Interviewer: How does the starting antibody Fv sit on its target, a PqqD family protein?
Target: MDKTQYFYRTAIFTRKDNQVSLVDIEKPDDTTPMEDWMAIVVSLADGRHTVNELIAYMGSQYRSAPQELEDTLHSVLERLQEGKIVQLSEQAVELPYYLAEPIESLDIEKAKKLIKEDGYIHH
Starting design: VH: QVQLQQWGAGLLKPSETLSLTCAVYGGSFSKYPSSWIRQPPGKGLEWIGEILGPELINYNPSLKSRVTMSVDTSKNQFSLKVSSVTAADTAVYFCARGMGGSSPMGVWGKGTTVTVSS VL: QSVLTQPPSASGTPGQRVSISCSGSSSNIGSNSVWWYQQLPGTAPKLLIFGDNKRPSGVPDRFSGSKSGTSASLAISGLRSEDEADYYCAAFDRYLIMTVFGTGTKVTVL

This is the structural model for those sequences.
Amino acid sequence: MDKTQYFYRTAIFTRKDNQVSLVDIEKPDDTTPMEDWMAIVVSLADGRHTVNELIAYMGSQYRSAPQELEDTLHSVLERLQEGKIVQLSEQAVELPYYLAEPIESLDIEKAKKLIKEDGYIHH
Amino acid sequence: QVQLQQWGAGLLKPSETLSLTCAVYGGSFSKYPSSWIRQPPGKGLEWIGEILGPELINYNPSLKSRVTMSVDTSKNQFSLKVSSVTAADTAVYFCARGMGGSSPMGVWGKGTTVTVSS
Amino acid sequence: QSVLTQPPSASGTPGQRVSISCSGSSSNIGSNSVWWYQQLPGTAPKLLIFGDNKRPSGVPDRFSGSKSGTSASLAISGLRSEDEADYYCAAFDRYLIMTVFGTGTKVTVL
């Protein structure tokens, strides 16, 4: 994995009660909280940070860096890419309205309209 | 060639804790996800969880309250515990490991039959 | 709990083609790759197809996979007696953050 690439969200998410979940905008109450590391990665996936910066951030969150930190983050990013939750780009990415903030911060009808206009379907 | 060997107690009474261990041979232990899957008699496969790293484990949400998975990287081993077992936990339990990328479970252990007596 | 639906059984005579469907949703098959497992009686599952339609080394080319929308299919051409087994589809579900399996299909060779 190229650690100089930027990571960015490609899934709609919620942040309720300090828990991060993905949201199907058509079934907004049917959510499952993500585990801590996945939640952190999704929360930070604003398209303005690189994988190297993610590694540095995760390393700074512990008094002693977790064993296999980079391998764990690579596995997390691969799982999130498999689910089309996060993607990588050689350039910084400006997120569309419906991906830029948690769903609680959005006008749902505006978000649905922009989703259809942008062709963000199947996600 | 990656190989998995698994072991643990196969006969339990209700309310006991199921404990299983799986060892990984012939490959890099931490590079790929490690998983547990179970299969009740005559039924299909049920995913229990996966270990993506020592501090990151994804659990099946329906089982999360009773399941703990862990890893011992010094021994290339990972473990499953299921607390407060009932007859519904009777199954063959498999460990499995990915083989690269966002890998499917490409390598499986032979399974451990666990019976919870009534 | 399974979220992918398969027919409980399928059958054919030697040499025939058998297809097994796998029906899911936009959160799993619709978004993600499908893989298939073969489980011979009394054994662990074995990876048969990954990436919707790719075969691991050692899997005969008479096994093929396909995917369309929220459904996938496994086809077995030139059916042989050793193909008698249970077959499971699987996919990652992006909202549950887990792998989900199909309900399983028992293939019988008549």
């Amino acid at each position: 994995m190229d650690k100089t690439q930027y990571f960015y969200r490609t899934a709609i998410f919620t942040r309720k009660d300090n828990q991060v979940s993905l949201v199907d905008i058509e079934k907004p109450d049917d959510t499952t909280p993500m585990e801590d590391w996945m939640a952190i990665v999704v929360s930070l996936a604003d398209g303005r940070h690189t994988v190297n910066e993610l590694i540095a951030y995760m390393g700074s969150q512990y008094r002693s860096a977790p064993q296999e930190l980079e391998d764990t983050l690579h596995s997390v990013l691969e799982r999130l890419q498999e689910g089309k939750i996060v993607q990588l780009s050689e350039q910084a990415v400006e997120l569309p309205y419906y991906l830029a903030e948690p769903i609680e911060s959005l006008d749902i009808e505006k978000a649905k309209k922009l989703i259809k206009e942008d062709g963000y379907i199947h996600h | 060639q990656v190989q998995l060997q698994q072991w643990g107690a196969g006969l339990l009474k209700p309310s006991e804790t199921l404990s299983l261990t799986c060892a990984v041979y012939g490959g890099s232990f931490s590079k790929y996800p490690s998983s547990w899957i179970r299969q009740p008699p005559g039924k299909g496969l049920e995913w229990i969880g996966e270990i993506l790293g020592p501090e990151l484990i994804n659990y099946n949400p329906s089982l999360k309250s009773r399941v703990t998975m862990s890893v011992d990287t010094s021994k290339n081993q990972f473990s499953l515990k299921v607390s407060s077992v009932t007859a519904a936990d009777t199954a063959v339990y498999f460990c499995a490991r990915g083989m690269g990328g966002s890998s499917p479970m490409g390598v499986w252990g032979k399974g451990t039959t666990v019976t919870v007596s009534s | 709990q399974s979220v992918l639906t398969q027919p409980p059984s399928a059958s054919g005579t030697p040499g025939q083609r058998v297809s097994i469907s796998c029906s899911g949703s936009s959160s799993n098959i619709g978004s993600n790759s499908v893989w298939w497992y073969q489980q011979l009686p009394g054994t662990a599952p074995k990876l048969l197809i990954f990436g919707d339609n790719k075969r691991p080394s050692g899997v005969p080319d008479r096994f093929s996979g396909s995917k369309s929308g929220t459904s996938a299919s496994l086809a077995i051409s030139g059916l042989r007696s050793e193909d008698e087994a249970d077959y499971y589809c699987a996919a990652f579900d992006r909202y549950l953050i887990m792998t989900v399996f199909g309900t399983g299909t028992k293939v019988t060779v008549l």

Designer: With each chain numbered sequentially, heavy-chain L52, L56 and N58 of CDR-H2 lie against the target's helices around W37, M38, S75 and V76. Heavy-chain E50 and K64 form salt bridges with target R79 and E35, respectively. Light-chain CDR-L3 covers a neighbouring patch that includes target L22 and G83, while CDR-L1 reaches target K84. These structures and all the binding effects, however plausible, are computed rather than measured.

Interviewer: What does light-chain F92->L do?

Designer: The phenylalanine rests against target R79, E82 and G83. With leucine, predicted affinity is lower. The complex cannot be modelled reliably, but a smaller side chain may cover this helix end less well.

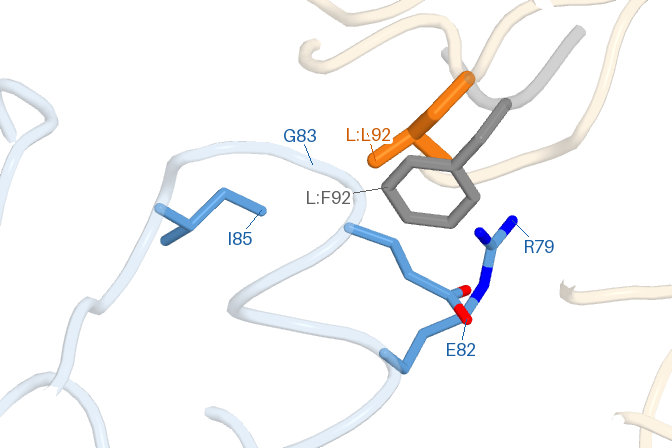
Light-chain F92->L near target R79, E82, G83 and I85, with the old side chain gray, the new one orange and target residues blue. Dashes in these pictures mark polar contacts in a single prediction; the text goes by what most predictions agree on, which may be fewer bonds.

Interviewer: And heavy-chain N58->S?

Designer: The asparagine touches target M38. Predicted binding is greatly reduced from the start. No dependable pose emerges, so I can only infer that serine is too short to keep that contact.

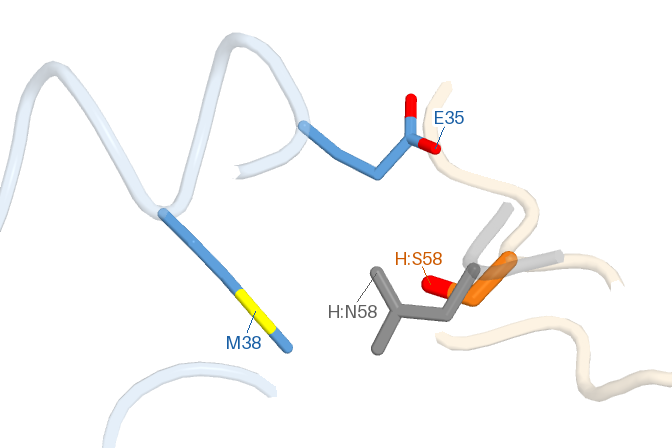
Heavy-chain N58->S beside target E35 and M38.

Interviewer: What about light-chain I97->N?

Designer: The isoleucine sits against target M34 and M38. The mutation is predicted to be strongly deleterious, so the starting design stands. The new geometry is uncertain, though a polar amide probably suits these greasy methionines poorly.

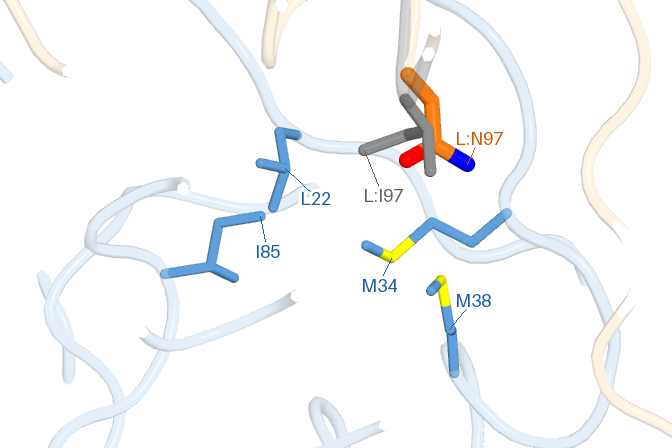
Light-chain I97->N, laid onto the earlier pose, with target L22, M34, M38 and I85.

Interviewer: How does light-chain S31->Y fare?

Designer: This CDR-L1 serine hydrogen-bonds through its backbone to target K84. Predicted affinity is higher, making this the best design so far. Tyrosine keeps that bond, lies against target K84, H122 and H123, and hydrogen-bonds to the backbone of I121. The ring likely helps by covering surface that serine cannot reach.

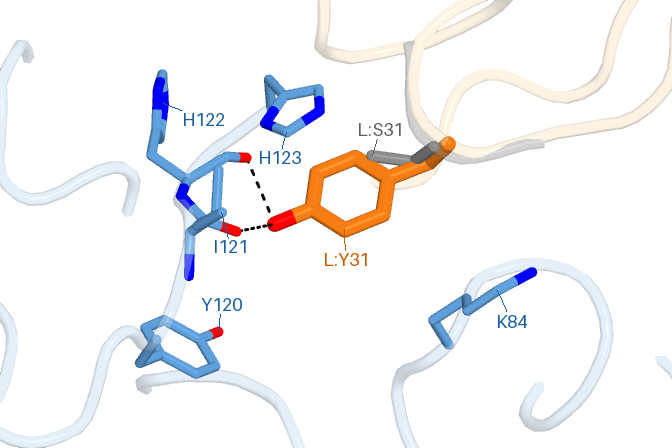
Light-chain S31->Y with target K84 and Y120 through H123.

Interviewer: Keeping that tyrosine, what happens with light-chain N32->S?

Designer: The asparagine only grazes target E82 and G83. Predicted binding is greatly improved, and this becomes the best design so far. Serine hydrogen-bonds to the backbone of target E82, and neighbouring light-chain S33 gains hydrogen bonds to E82 too. Heavy-chain S30 meets target D71, though heavy-chain contacts with target T32 and T72 are lost. The shorter side chain probably lets CDR-L1 settle against the helix end.

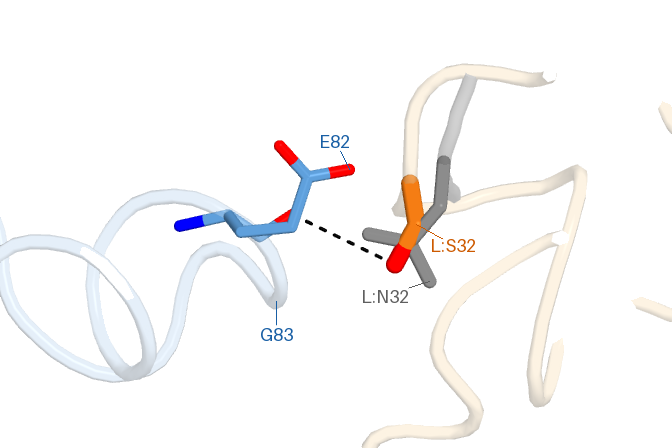
Light-chain N32->S beside target E82 and G83.

Interviewer: With both mutations in place, what does the reversal light-chain Y31->S do?

Designer: Here the tyrosine touches target K84 and hydrogen-bonds to the backbone of I121. Predicted affinity is lower, so tyrosine stays. Serine retains only its backbone bond to target K84, suggesting that the ring still contributes alongside light-chain S32.

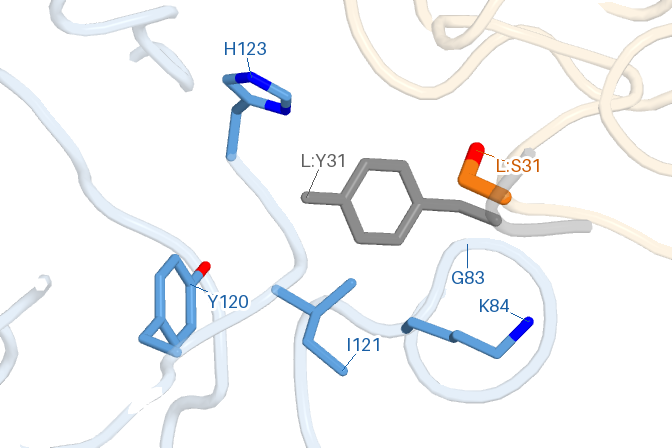
Light-chain Y31->S near target K84, Y120, I121 and H123.

Interviewer: And heavy-chain S30->K, in CDR-H1?

Designer: The serine touches and hydrogen-bonds to target D71. The mutation is predicted to be neutral and is not kept. Lysine forms a salt bridge with target E78 instead, perhaps trading one polar contact for another of similar worth.

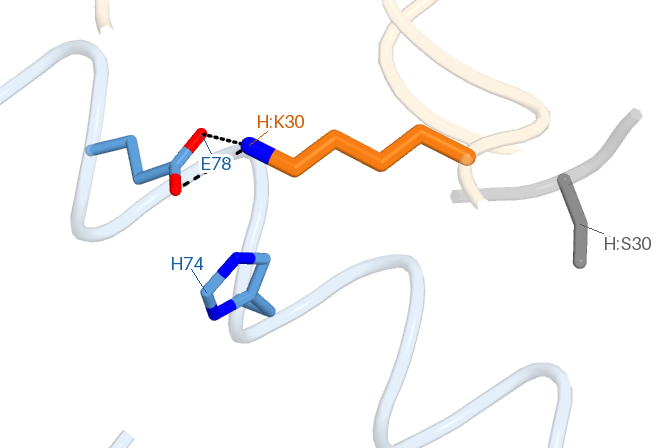
Heavy-chain S30->K near target H74 and E78, with the old binder laid onto the new pose.

Interviewer: What comes of light-chain F92->N?

Designer: The ring still covers target R79, E82 and G83. Predicted affinity is far lower than for the best design so far, and there is no trustworthy pose. Since leucine also loses ground, this patch seems to favor a broad aromatic face.

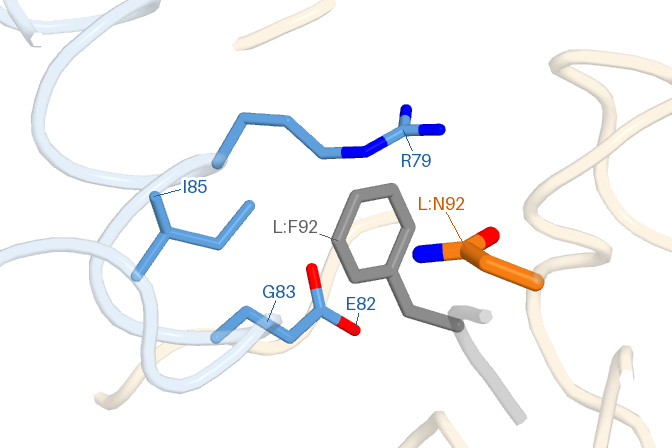
Light-chain F92->N with target R79, E82, G83 and I85.

Interviewer: How about heavy-chain L52->T?

Designer: The leucine leans on target S75 and V76, along a helix. Predicted binding is reduced. Threonine touches the same residues, so the contacts don't explain the loss, although its smaller nonpolar surface may matter.

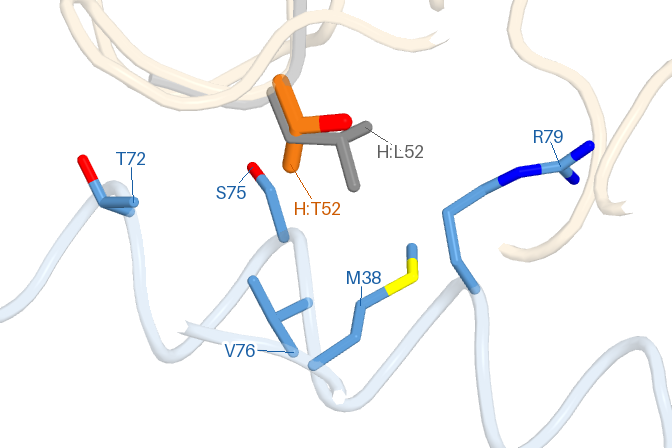
Heavy-chain L52->T near target T72, S75, V76 and R79.

Interviewer: What does light-chain R94->L do?

Designer: The arginine hydrogen-bonds to the target backbone at T10, G83 and K84, and touches target L22 and I85. Leucine is predicted to be strongly deleterious. Its placement is unclear, but its side chain cannot donate hydrogen bonds, which is the likely cost.

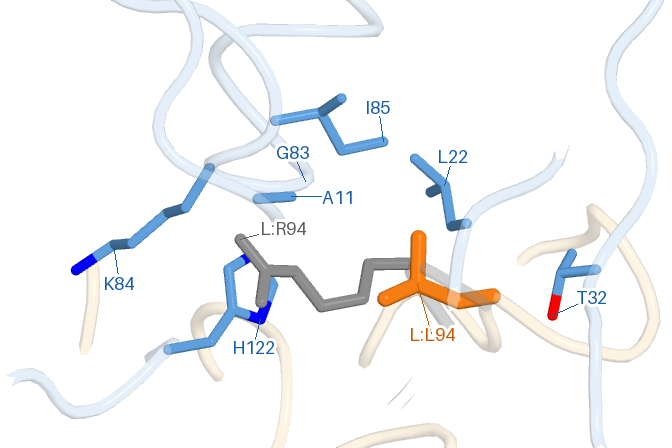
Light-chain R94->L among target A11, L22, G83, K84 and I85.

Interviewer: And light-chain R94->W?

Designer: This replaces the same arginine, with its bonds to the target backbone. Predicted binding is greatly reduced. Tryptophan contacts target T32, M34, M38, R79, L80 and I85, but the pose shifts, breaking the heavy-chain K64 salt bridge and the bond from light-chain Y31 to target K84. Nonpolar bulk apparently cannot replace arginine's anchoring.

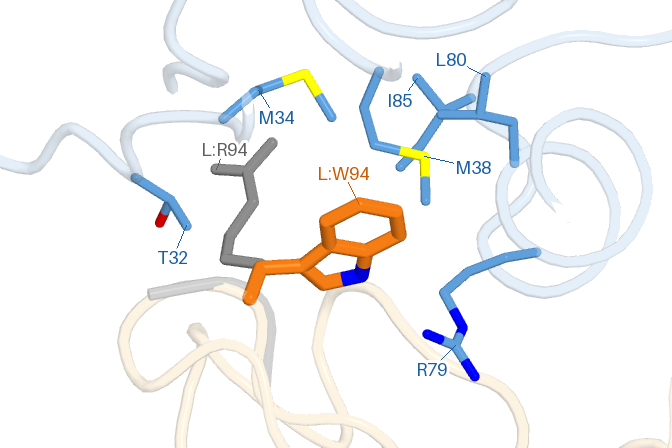
Light-chain R94->W near target M34, M38, L80 and I85, with the old binder laid onto the new pose.

Interviewer: What about heavy-chain M99->Q, in CDR-H3?

Designer: The methionine makes no lasting contact with the target. Predicted binding is essentially unchanged, and methionine stays. Glutamine finds no steady partner either, which probably explains the indifference.

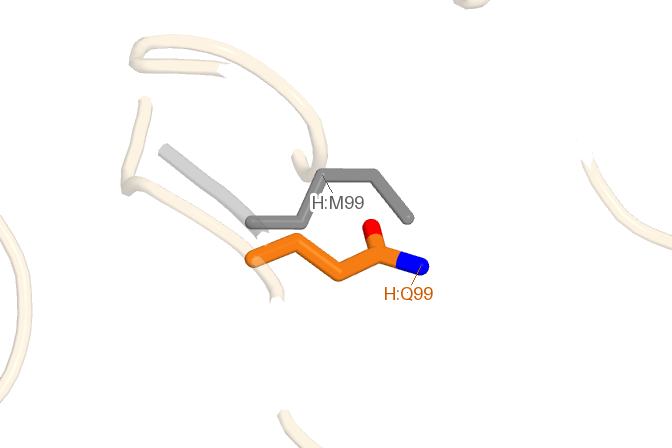
Heavy-chain M99->Q, with no target residue close enough to draw.

Interviewer: How does heavy-chain L56->F fare?

Designer: The leucine touches target E35, W37 and V76. The mutation is predicted to be beneficial, giving a new best design so far. Phenylalanine lies among target W37, M58, Y62, L69 and T72. Nearby, heavy-chain L52 and the I57 backbone engage target W37, and heavy-chain E55 meets target Y62. The gain may reflect how the whole loop settles, rather than the ring itself.

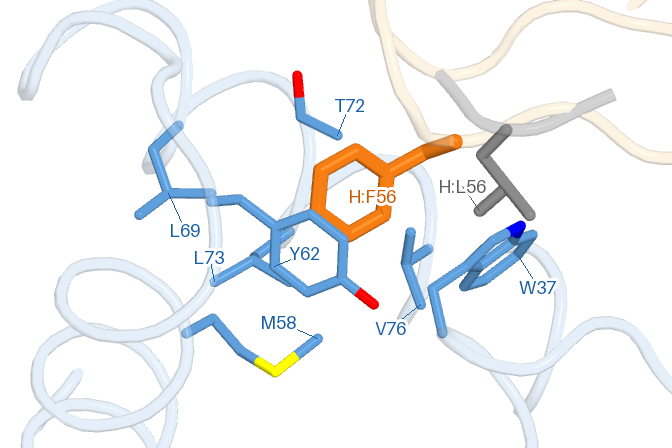
Heavy-chain L56->F among target W37, M58, Y62, L69 and T72.

Interviewer: From there, what does heavy-chain F56->P do?

Designer: It takes the ring out of that largely hydrophobic patch around target W37 and M58. Predicted affinity is about the same, so phenylalanine remains. Proline contacts target E35, W37, T72 and V76. Several neighbours lose their hold on target W37 while heavy-chain E55 gains one, which may compensate.

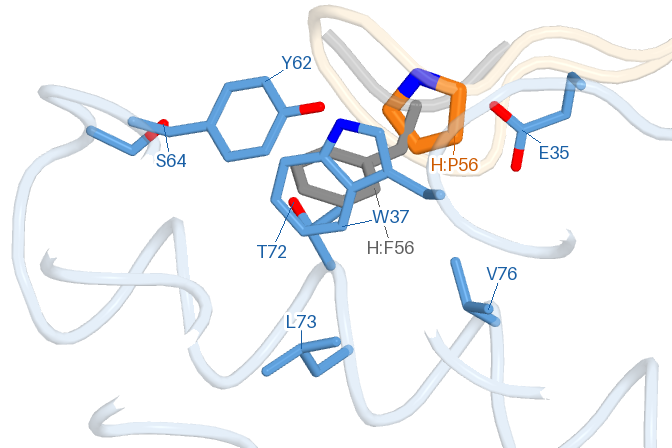
Heavy-chain F56->P near target E35, W37, T72 and V76.

Interviewer: And heavy-chain F56->S?

Designer: The ring again starts against target W37, M58, Y62, L69 and T72. Serine is predicted to be neutral and is not adopted. It hydrogen-bonds to target E35 and touches W37, which heavy-chain E55 also reaches. Bulk therefore seems unnecessary here, and the contacts don't clearly explain why leucine trails.

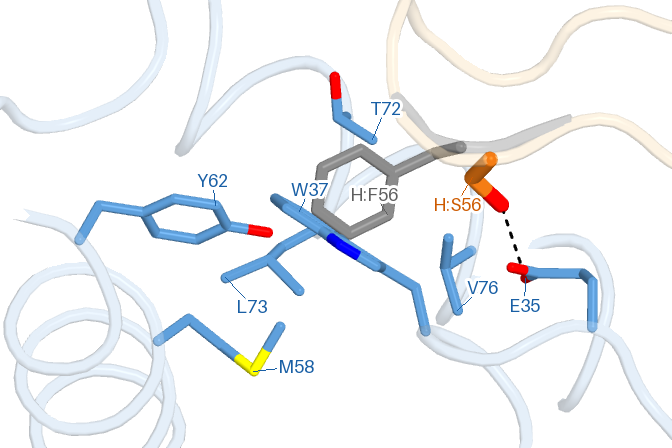
Heavy-chain F56->S with target E35, W37, M58 and Y62.

Interviewer: What happens with light-chain Y31->F?

Designer: In the best design so far, the tyrosine rests on target K84 and bonds to it through its own backbone. Predicted binding is about unchanged, and tyrosine is retained. Phenylalanine preserves both interactions and touches target I121, suggesting that the ring matters more than the hydroxyl.

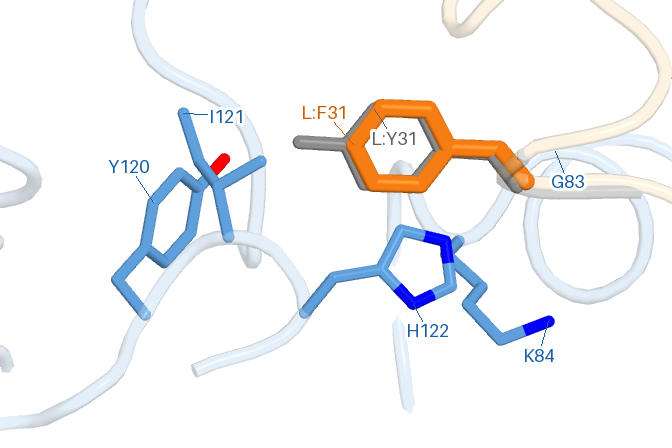
Light-chain Y31->F near target K84, Y120, I121 and H122.

Interviewer: Which design comes out best overall?

Designer: The one carrying light-chain S31->Y and N32->S with heavy-chain L56->F. Its predicted affinity is far higher than the start's, and its interface is modelled with confidence.
Final design: VH: QVQLQQWGAGLLKPSETLSLTCAVYGGSFSKYPSSWIRQPPGKGLEWIGEILGPEFINYNPSLKSRVTMSVDTSKNQFSLKVSSVTAADTAVYFCARGMGGSSPMGVWGKGTTVTVSS VL: QSVLTQPPSASGTPGQRVSISCSGSSSNIGYSSVWWYQQLPGTAPKLLIFGDNKRPSGVPDRFSGSKSGTSASLAISGLRSEDEADYYCAAFDRYLIMTVFGTGTKVTVL

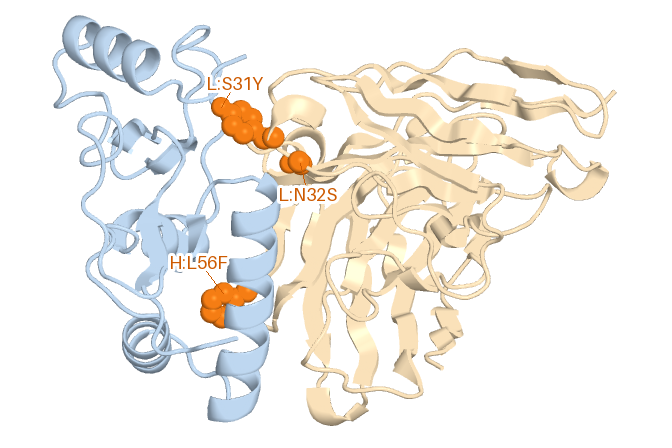
The whole final complex, with the target pale blue, the binder pale orange and side chains that differ from the start as orange spheres.

Interviewer: So what does this target want from a binder?

Designer: The predictions favor a close light-chain fit around target R79 through I85. That means an aromatic ring at light-chain position 31, a small serine at 32, phenylalanine at 92, and arginine at 94 to bond with the target backbone. Beside target M38, they favor hydrophobic light-chain I97.

On the heavy chain, they prefer leucine at 52 and asparagine at 58 against the helices, with the E50 and K64 salt bridges present but untested. Heavy-chain position 56 accepts phenylalanine, proline or serine about equally, while the mutations at heavy-chain 30 and 99 make little difference.

The predictions argue against shortening heavy-chain L52 or N58, removing the ring at light-chain 31 or 92, putting a polar amide at light-chain 97, or trading light-chain R94's hydrogen bonds for hydrophobic bulk.